The starting design is a 66-residue minibinder whose two helices, joined by a loop, lie against a largely helical surface of trigger factor from Enterobacteriaceae.

Starting binder: SDPAAALERYMKYFRIFRIARAFAASGKPDGGDFAAFLSEEEERAMDEARDVFLELLMEVLAEERQ

Target: MQANEIDVPAALIDSEIDVLRRQAAQRFGGNQQQAMELPRELFEEQAKRRVVVGLLLGEVIRTHELKADEARVATLIEEMASAYEDPKEVIEFYSKNKELMENMRSVALEEQAVEAVLEKAKVTEKATSFNELMNQQA

Predicted starting complex, target first:
């Protein structure tokens, strides 16, 4: 299945292209003028692939009825906060802001979805390898 | 073995990248520093790993639809 066979809203692709342009600007030492001169076509395929992965992970979340694991959310916040001078202050700041907590829940949910995909891929990979060995003998 | 290592790197950078985006969305001026700026090589490695992950994701979803 090709990534271009999935319907992807143009607004999501445009938003991701802007992200990629900003990342490119950072690589040019912050020269946004040079980065913004790059044709959109250079970023379009990569942007579409990034959007497709996000949409499909959302599908995994919905079909597997995943819920944000609050213990995982707390661990993510603690790991992030450990990079700061006063981790407790960062943790308290997040706990008071519902939007920030929802963002962290979203990160946790996506992490859980990625892990679910990887676990199923490992199972499929093992089954395929066994079948290939048996077919080679047959 | 290379596909498994690529996916493990994808998981590592995905976590860092998503946390950094959550911080940037929060509007905190100093929140971006913990993002551990990815080098060009690390960013390219993450993009390559993302392509591998996309194929696995497509396979998993296709099997579930059957």
């Amino acid at each position: 299945m090709q990534a271009n066979e999935i319907d992807v809203p143009a607004a999501l692709i445009d938003s991701e292209i802007d992200v990629l342009r900003r990342q490119a600007a950072q690589r040019f030492g912050g020269n946004q003028q040079q980065a913004m001169e790059l044709p959109r076509e250079l970023f379009e395929e990569q942007a579409k692939r990034r959007v497709v992965v996000g949409l499909l992970l959302g599908e995994v979340i919905r079909t597997h009825e995943l819920k944000a694991d609050e213990a995982r959310v707390a661990t993510l916040i603690e790991e992030m906060a450990s990079a700061y001078e006063d981790p407790k202050e960062v943790i308290e700041f997040y706990s008071k802001n519902k939007e920030l907590m929802e963002n962290m829940r979203s990160v946790a949910l996506e992490e859980q979805a990625v892990e679910a995909v990887l676990e199923k891929a490992k199972v499929t990979e093992k089954a395929t390898s066994f079948n290939e060995l048996m077919n080679q003998q047959a | 073995s290379d596909p498994a290592a690529a996916l493990e790197r994808y998981m590592k950078y995905f976590r860092i990248f998503r946390i950094a985006r959550a911080f940037a969305a929060s509007g905190k001026p100093d929140g971006g520093d913990f993002a551990a700026f990815l080098s060009e090589e690390e960013e390219r490695a993450m993009d390559e790993a993302r392509d591998v992950f996309l194929e696995l994701l497509m396979e998993v979803l296709a099997e579930e639809r059957q």

Binder Phe14, Phe53 and Leu57 cover a hydrophobic patch around target Leu57, Val114 and Val117, while acidic residues on the second helix pair with target Arg27, Arg49 and Arg50. All structures and outcomes here come from computation, not from measurement. Each trial makes substitutions in the incumbent, the best binder so far, and only those that improve it are carried forward.

Binder Asp51 forms a salt bridge with target Arg49, and binder Leu54 rests on target Val53. What would you anticipate from Asp51Ser+Leu54Phe?

A predicted decline, with no reliable bound arrangement. The phenyl ring may fit poorly where leucine sat, but the two substitutions are not separated.

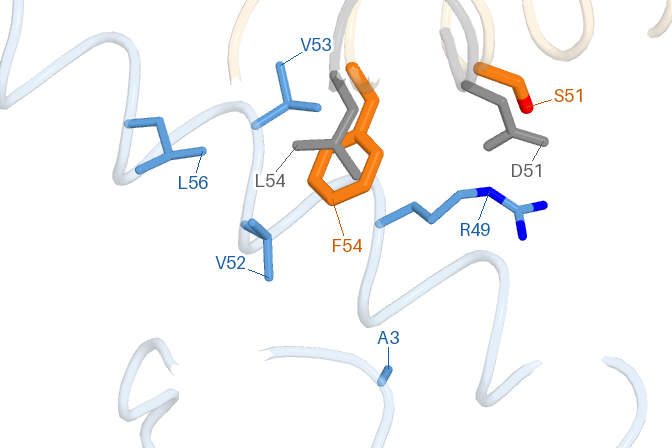
Asp51Ser and Leu54Phe near target Arg49, Val52 and Val53, with old side chains gray, new ones orange and target residues blue. Dashes in these pictures mark polar contacts in a single prediction; the description keeps to bonds found in a majority of the models.

In the first helix, Met11 touches target Glu111, Val114, Glu115 and Leu118, and Phe23 meets target Met80, Tyr84 and Tyr94. The loop's Ser39 grazes target Arg27. Would Met11Lys+Phe23Leu+Ser39Ala disrupt binding?

No, predicted binding looks undisturbed. The lysine pairs with target Glu115 and the leucine keeps only target Met80, so a new salt bridge may offset lost packing.

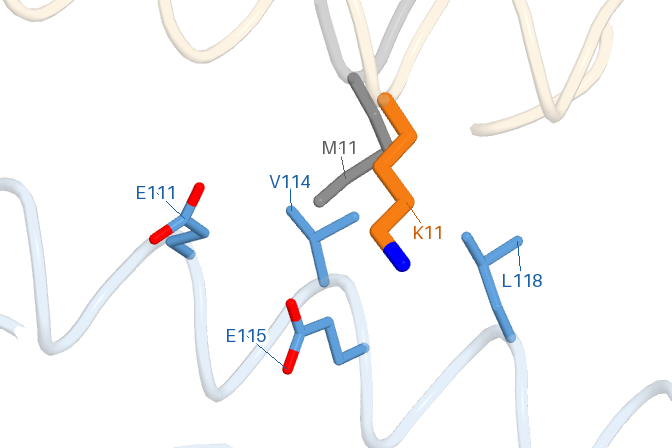
Met11Lys beside target Glu111, Glu115 and Leu118.

Binder Arg15 pairs with target Glu111, while binder Leu54 and Leu57 together cover target Val53, Leu56, Leu57 and Val117. Is Arg15Met+Leu54Tyr+Leu57Lys affinity-enhancing, affinity-reducing or neutral?

Affinity-reducing, by prediction, and the binder cannot be placed with confidence. Burying lysine's charge among hydrophobic residues is a plausible cause, though any of the three could contribute.

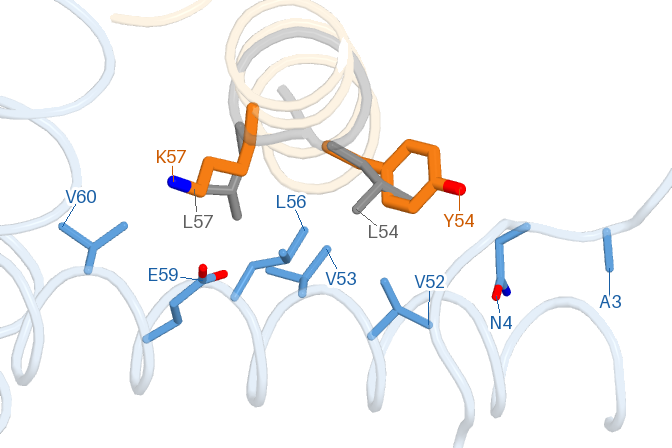
Leu54Tyr and Leu57Lys near target Val53, Leu56 and Val60.

Binder Arg18 bridges to target Glu110, binder Phe34 touches target Met80, and binder Leu61 meets target Leu56 and Val60. Is Arg18Met+Phe34Leu+Leu61Ala worse at binding than the incumbent?

Yes, it is predicted to be worse, and no convincing complex emerges. Removing a charge while shrinking two hydrophobic side chains may cost too much at once.

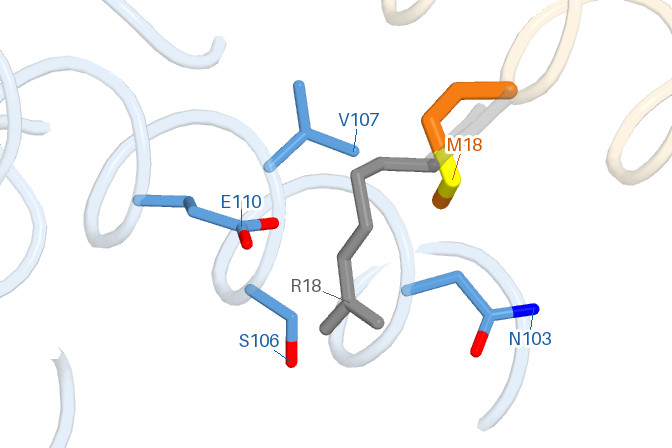
Arg18Met near target Val107 and Glu110.

Asp33, in the binder's loop, has no consistent target partner. What is the impact of Asp33Ser on binding strength?

Computed strength is about the same. The serine only brushes target Ala83, suggesting that this position contributes little.

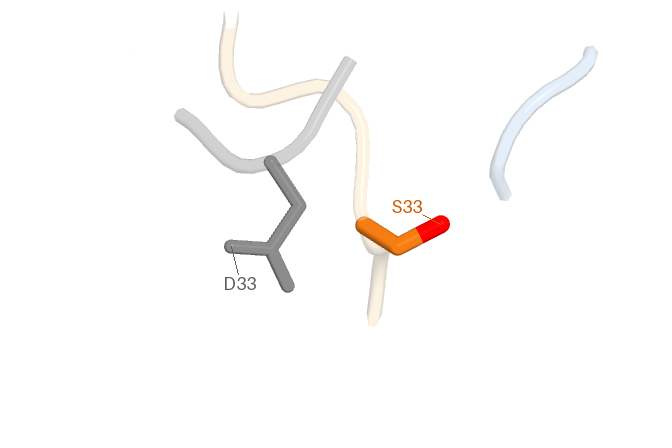
Asp33Ser, with the old binder laid onto the new pose.

Binder Leu38 hydrogen-bonds through its backbone to target Arg27, and binder Asp51 and Glu64 pair with target Arg49 and Lys120, respectively. What would you expect from Leu38Val+Asp51Ile+Glu64Arg?

A decline in modelled binding, without a dependable pose. Arginine may be repelled by target Lys120, although its effect is not isolated.

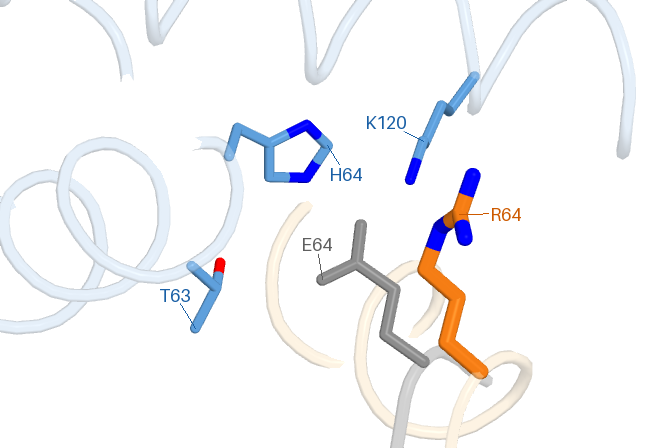
Glu64Arg near target Thr63, His64 and Lys120, with the variant laid onto the earlier design's pose.

Near the binder's end, Arg65 forms a salt bridge with target Glu59. Would Arg65Asn disrupt binding?

No, the prediction hardly moves. Asparagine finds no lasting partner, so this bridge appears dispensable.

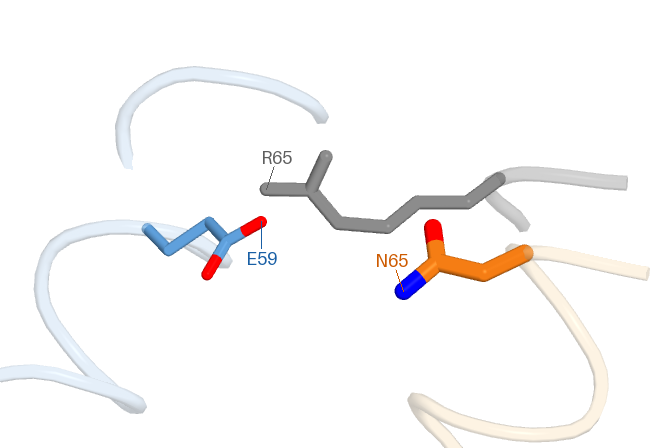
Arg65Asn beside target Glu59.

In the first helix, Phe17 skims target Gln23 and Arg50, and Ile19 lies against target Leu76 and Met80. The loop's Gly32 makes no stable contact. How would you classify Phe17Tyr+Ile19Leu+Gly32Ala: enhancing, reducing or neutral?

It is predicted to enhance affinity and becomes the incumbent. The tyrosine settles against target Arg50, the leucine meets target Met80 and Met104, and the alanine grazes target Tyr84. Similar chemistry in slightly different shapes may fit better, but no single substitution can take the credit.

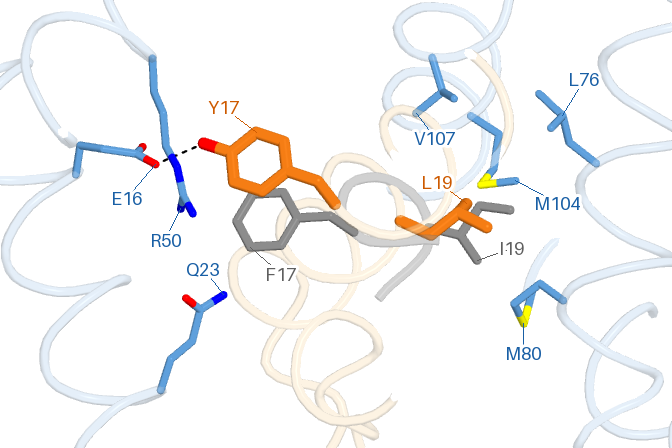
Phe17Tyr and Ile19Leu with target Arg50, Leu76, Met80 and Met104.

Binder Glu64 hydrogen-bonds to target His64 as well as pairing with target Lys120. Does Glu64Asp bind worse than the incumbent?

Yes, by prediction, and no trustworthy pose remains. The charge is unchanged, so glutamate's longer reach probably matters, perhaps along with its greater preference for helices.

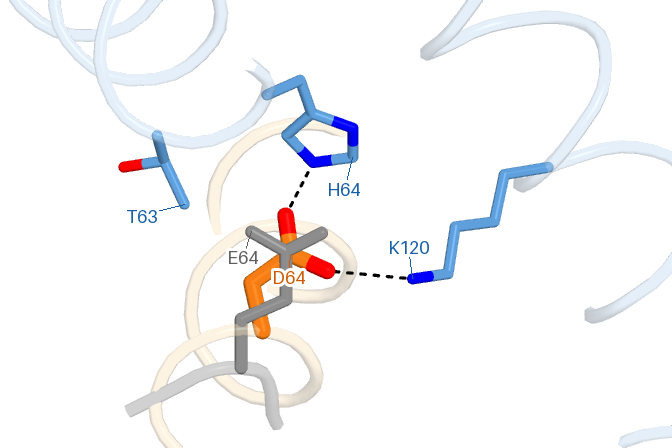
Glu64Asp near target His64 and Lys120.

Binder Asp51, midway along the second helix, still pairs with target Arg49. What does Asp51Ala do to binding strength?

Predicted strength increases, and the substitution is kept. Alanine still touches target Arg49, which now forms a salt bridge with binder Asp47, one turn away. That neighbor may serve the arginine better once the competing acid is gone.

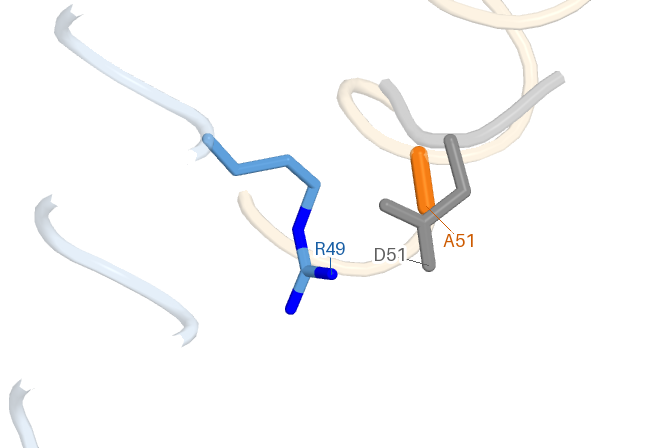
Asp51Ala beside target Arg49.

Binder Ser39 grazes target Arg27, binder Leu54 sits on target Val52 and Val53, and binder Glu64 holds target His64 and Lys120. What outcome would you anticipate for Ser39Asn+Leu54Lys+Glu64Arg?

A predicted decline. The lysine retains only target Val52, and the arginine loses both the hydrogen bond and the salt bridge. Either position could explain the result.

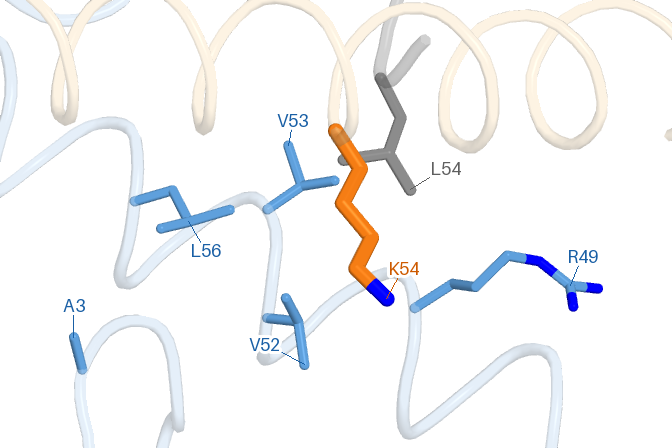
Leu54Lys near target Val52, Val53 and Leu56.

Binder Arg18 contacts target Val107 and Glu110, while binder Ala35 and Leu56 touch target Gln26 and Ala121, respectively. Would Arg18His+Ala35Val+Leu56Ile disrupt binding?

No, modelled binding looks much the same. Histidine keeps target Val107 but drops the salt bridge, and the other two positions loosen their contacts, suggesting that none of these lost interactions is essential.

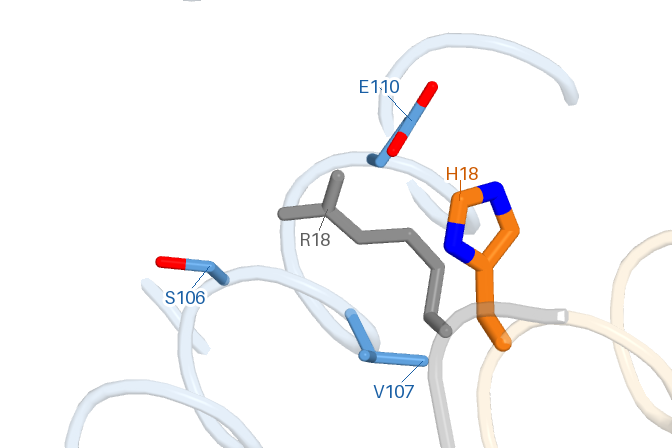
Arg18His beside target Val107 and Glu110.

Binder Arg50 lies against target Arg49, Arg50 and Val53, and binder Met58 touches the target's first three residues. Is Arg50Glu+Met58Arg affinity-enhancing, affinity-reducing or neutral?

Affinity-enhancing in the prediction, making it the incumbent. The glutamate forms a salt bridge with target Arg50, while the new arginine makes only glancing contacts. The pose shifts, bringing the first helix against target Phe130, Asn131 and Met134. Turning repulsion into attraction is the likely benefit, though neither substitution is tested alone.

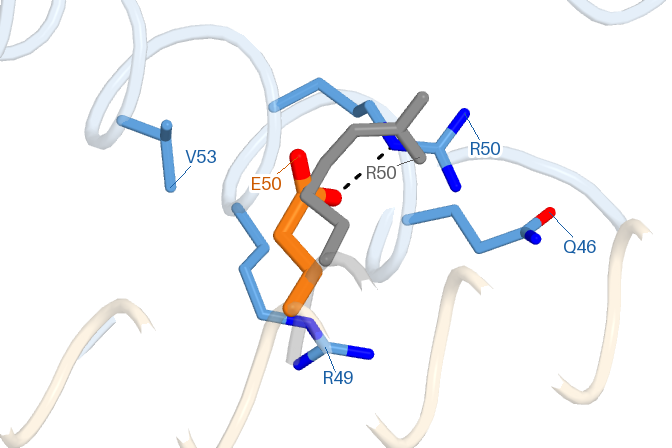
Arg50Glu with target Arg49, Arg50 and Val53.

Glu8, early in the binder's first helix, has no regular contact with the target. Is Glu8Arg worse at binding than the incumbent?

No, it is predicted to be better and is carried forward. Arginine has no steady partner either, so the contacts do not explain the gain.

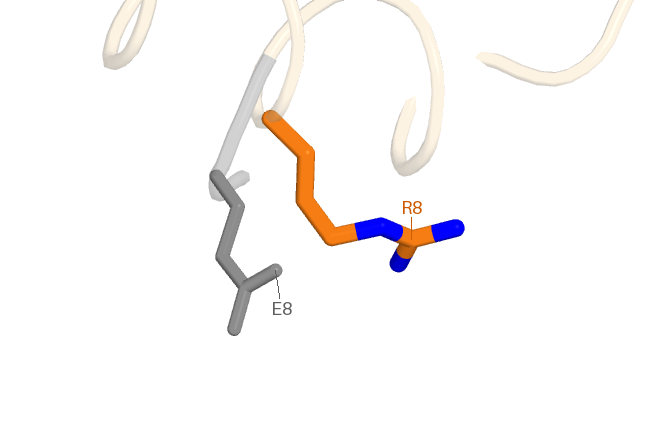
Glu8Arg, with the old binder superimposed on the new pose.

Binder Glu43 now hydrogen-bonds to target Gln46 and pairs with target Arg50. How does Glu43Met affect binding strength?

Computed strength decreases. Methionine rests on target Gln23 instead, and binder Asp47 loses its bridge to target Arg49. This basic patch appears to need an acid at binder position 43.

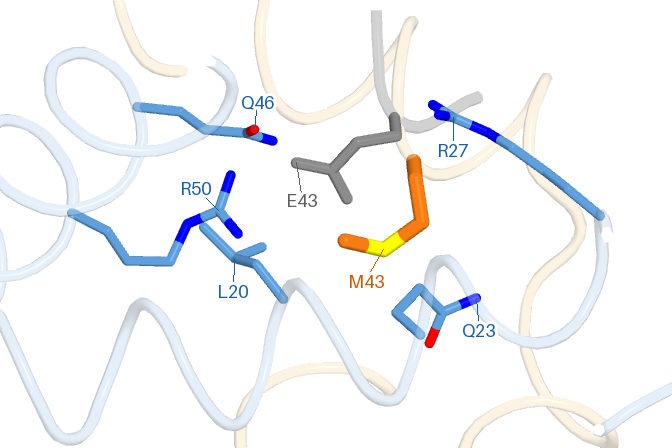
Glu43Met among target Gln23, Gln46 and Arg50.

Binder Phe14 nestles among target Leu57, Glu110, Glu111 and Val114, while the loop's Lys28 and Gly31 lack steady partners. What would you expect from Phe14Arg+Lys28Leu+Gly31Arg?

Essentially no predicted change. Binder Arg14 and Arg31 pair with target Glu110 and Glu89, respectively, and the leucine reaches target Phe93, Asn97 and Leu100. These gains may balance the lost aromatic packing.

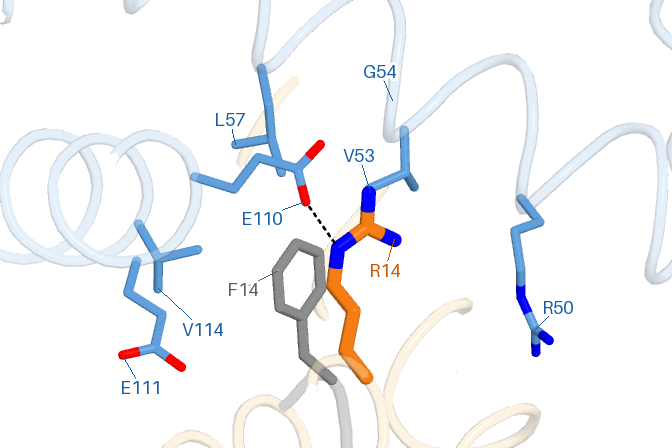
Phe14Arg near target Leu57, Glu110 and Val114.

In the binder's loop, Phe34 touches target Met80 and makes a backbone hydrogen bond to target Gln26. Binder Phe37 covers target Gln26 and Arg27, and binder Glu40 grazes that arginine. Would Phe34Met+Phe37Gln+Glu40Trp disrupt binding?

Yes, predicted binding suffers. Methionine keeps target Met80 and tryptophan leans on target Arg27, but glutamine makes no lasting contact. Losing the loop's aromatic rings may loosen its hold.

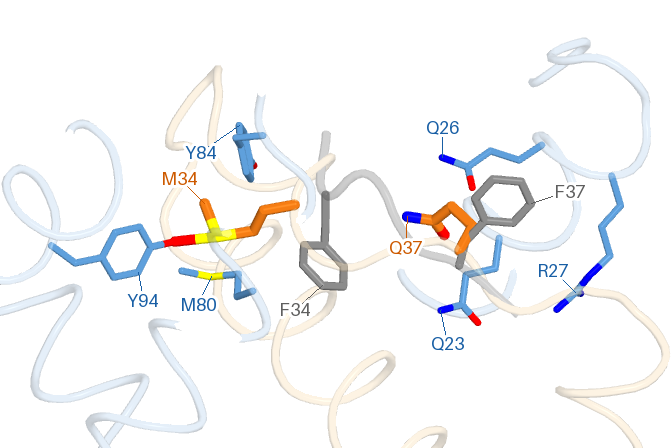
Phe34Met and Phe37Gln with target Gln26, Arg27 and Met80.

Binder Phe23 touches target Tyr84, binder Ala24 just reaches target Arg22, and binder Met46 lies on target Arg50. How would you classify the effect of Phe23Ala+Ala24Ile+Met46Phe on affinity?

Enhancing, by prediction, so all three are kept. Isoleucine fits against target Val19 and Arg22, phenylalanine stays on target Arg50, and binder Ala35 gains a backbone hydrogen bond with target Ala83. The small residue at position 23 may let the loop settle while the larger two add packing, but their shares are unknown.

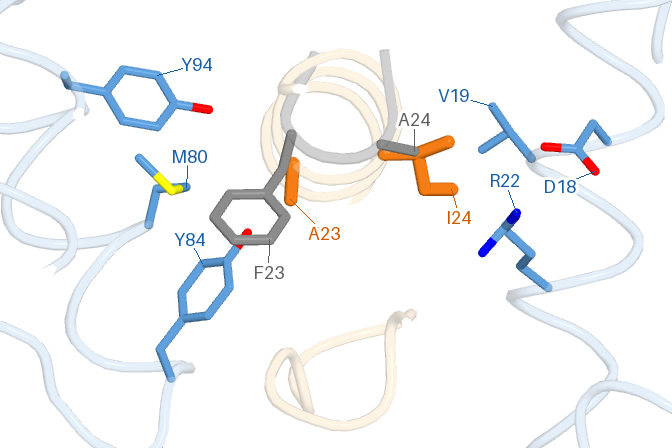
Phe23Ala and Ala24Ile near target Val19, Arg22, Tyr84 and Tyr94.

This incumbent is the best design overall, with far better predicted binding than the start and a confidently modelled interface. It carries Glu8Arg+Phe17Tyr+Ile19Leu+Phe23Ala+Ala24Ile+Gly32Ala+Met46Phe+Arg50Glu+Asp51Ala+Met58Arg.

Final binder: SDPAAALRRYMKYFRIYRLARAAIASGKPDGADFAAFLSEEEERAFDEAEAVFLELLREVLAEERQ

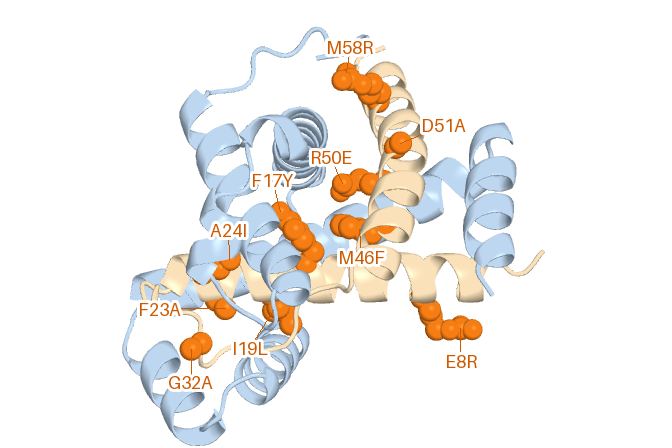
The whole final complex, with the target pale blue, the binder pale orange and side chains that differ from the start as orange spheres.

The predictions favor a binder with a hydrophobic face, here Phe53, Leu54 and Leu57, over the patch around target Val53 and Leu57. They favor acids at binder positions 43, 47 and 50 facing target Arg49 and Arg50, alanine at binder position 51, and glutamate at 64 to reach target His64 and Lys120. Aromatic side chains at binder positions 17 and 46 and aliphatic ones at 19 and 24 also appear suitable, as do the loop's phenylalanines, though that evidence comes from grouped substitutions. The salt bridges from binder positions 18 and 65 seem optional.

The predictions argue against shortening binder Glu64 or making binder Glu43 hydrophobic. Less directly, they disfavor aromatic or charged replacements for binder Leu54, a charge at binder position 57, and positive side chains opposite target Arg50 or Lys120.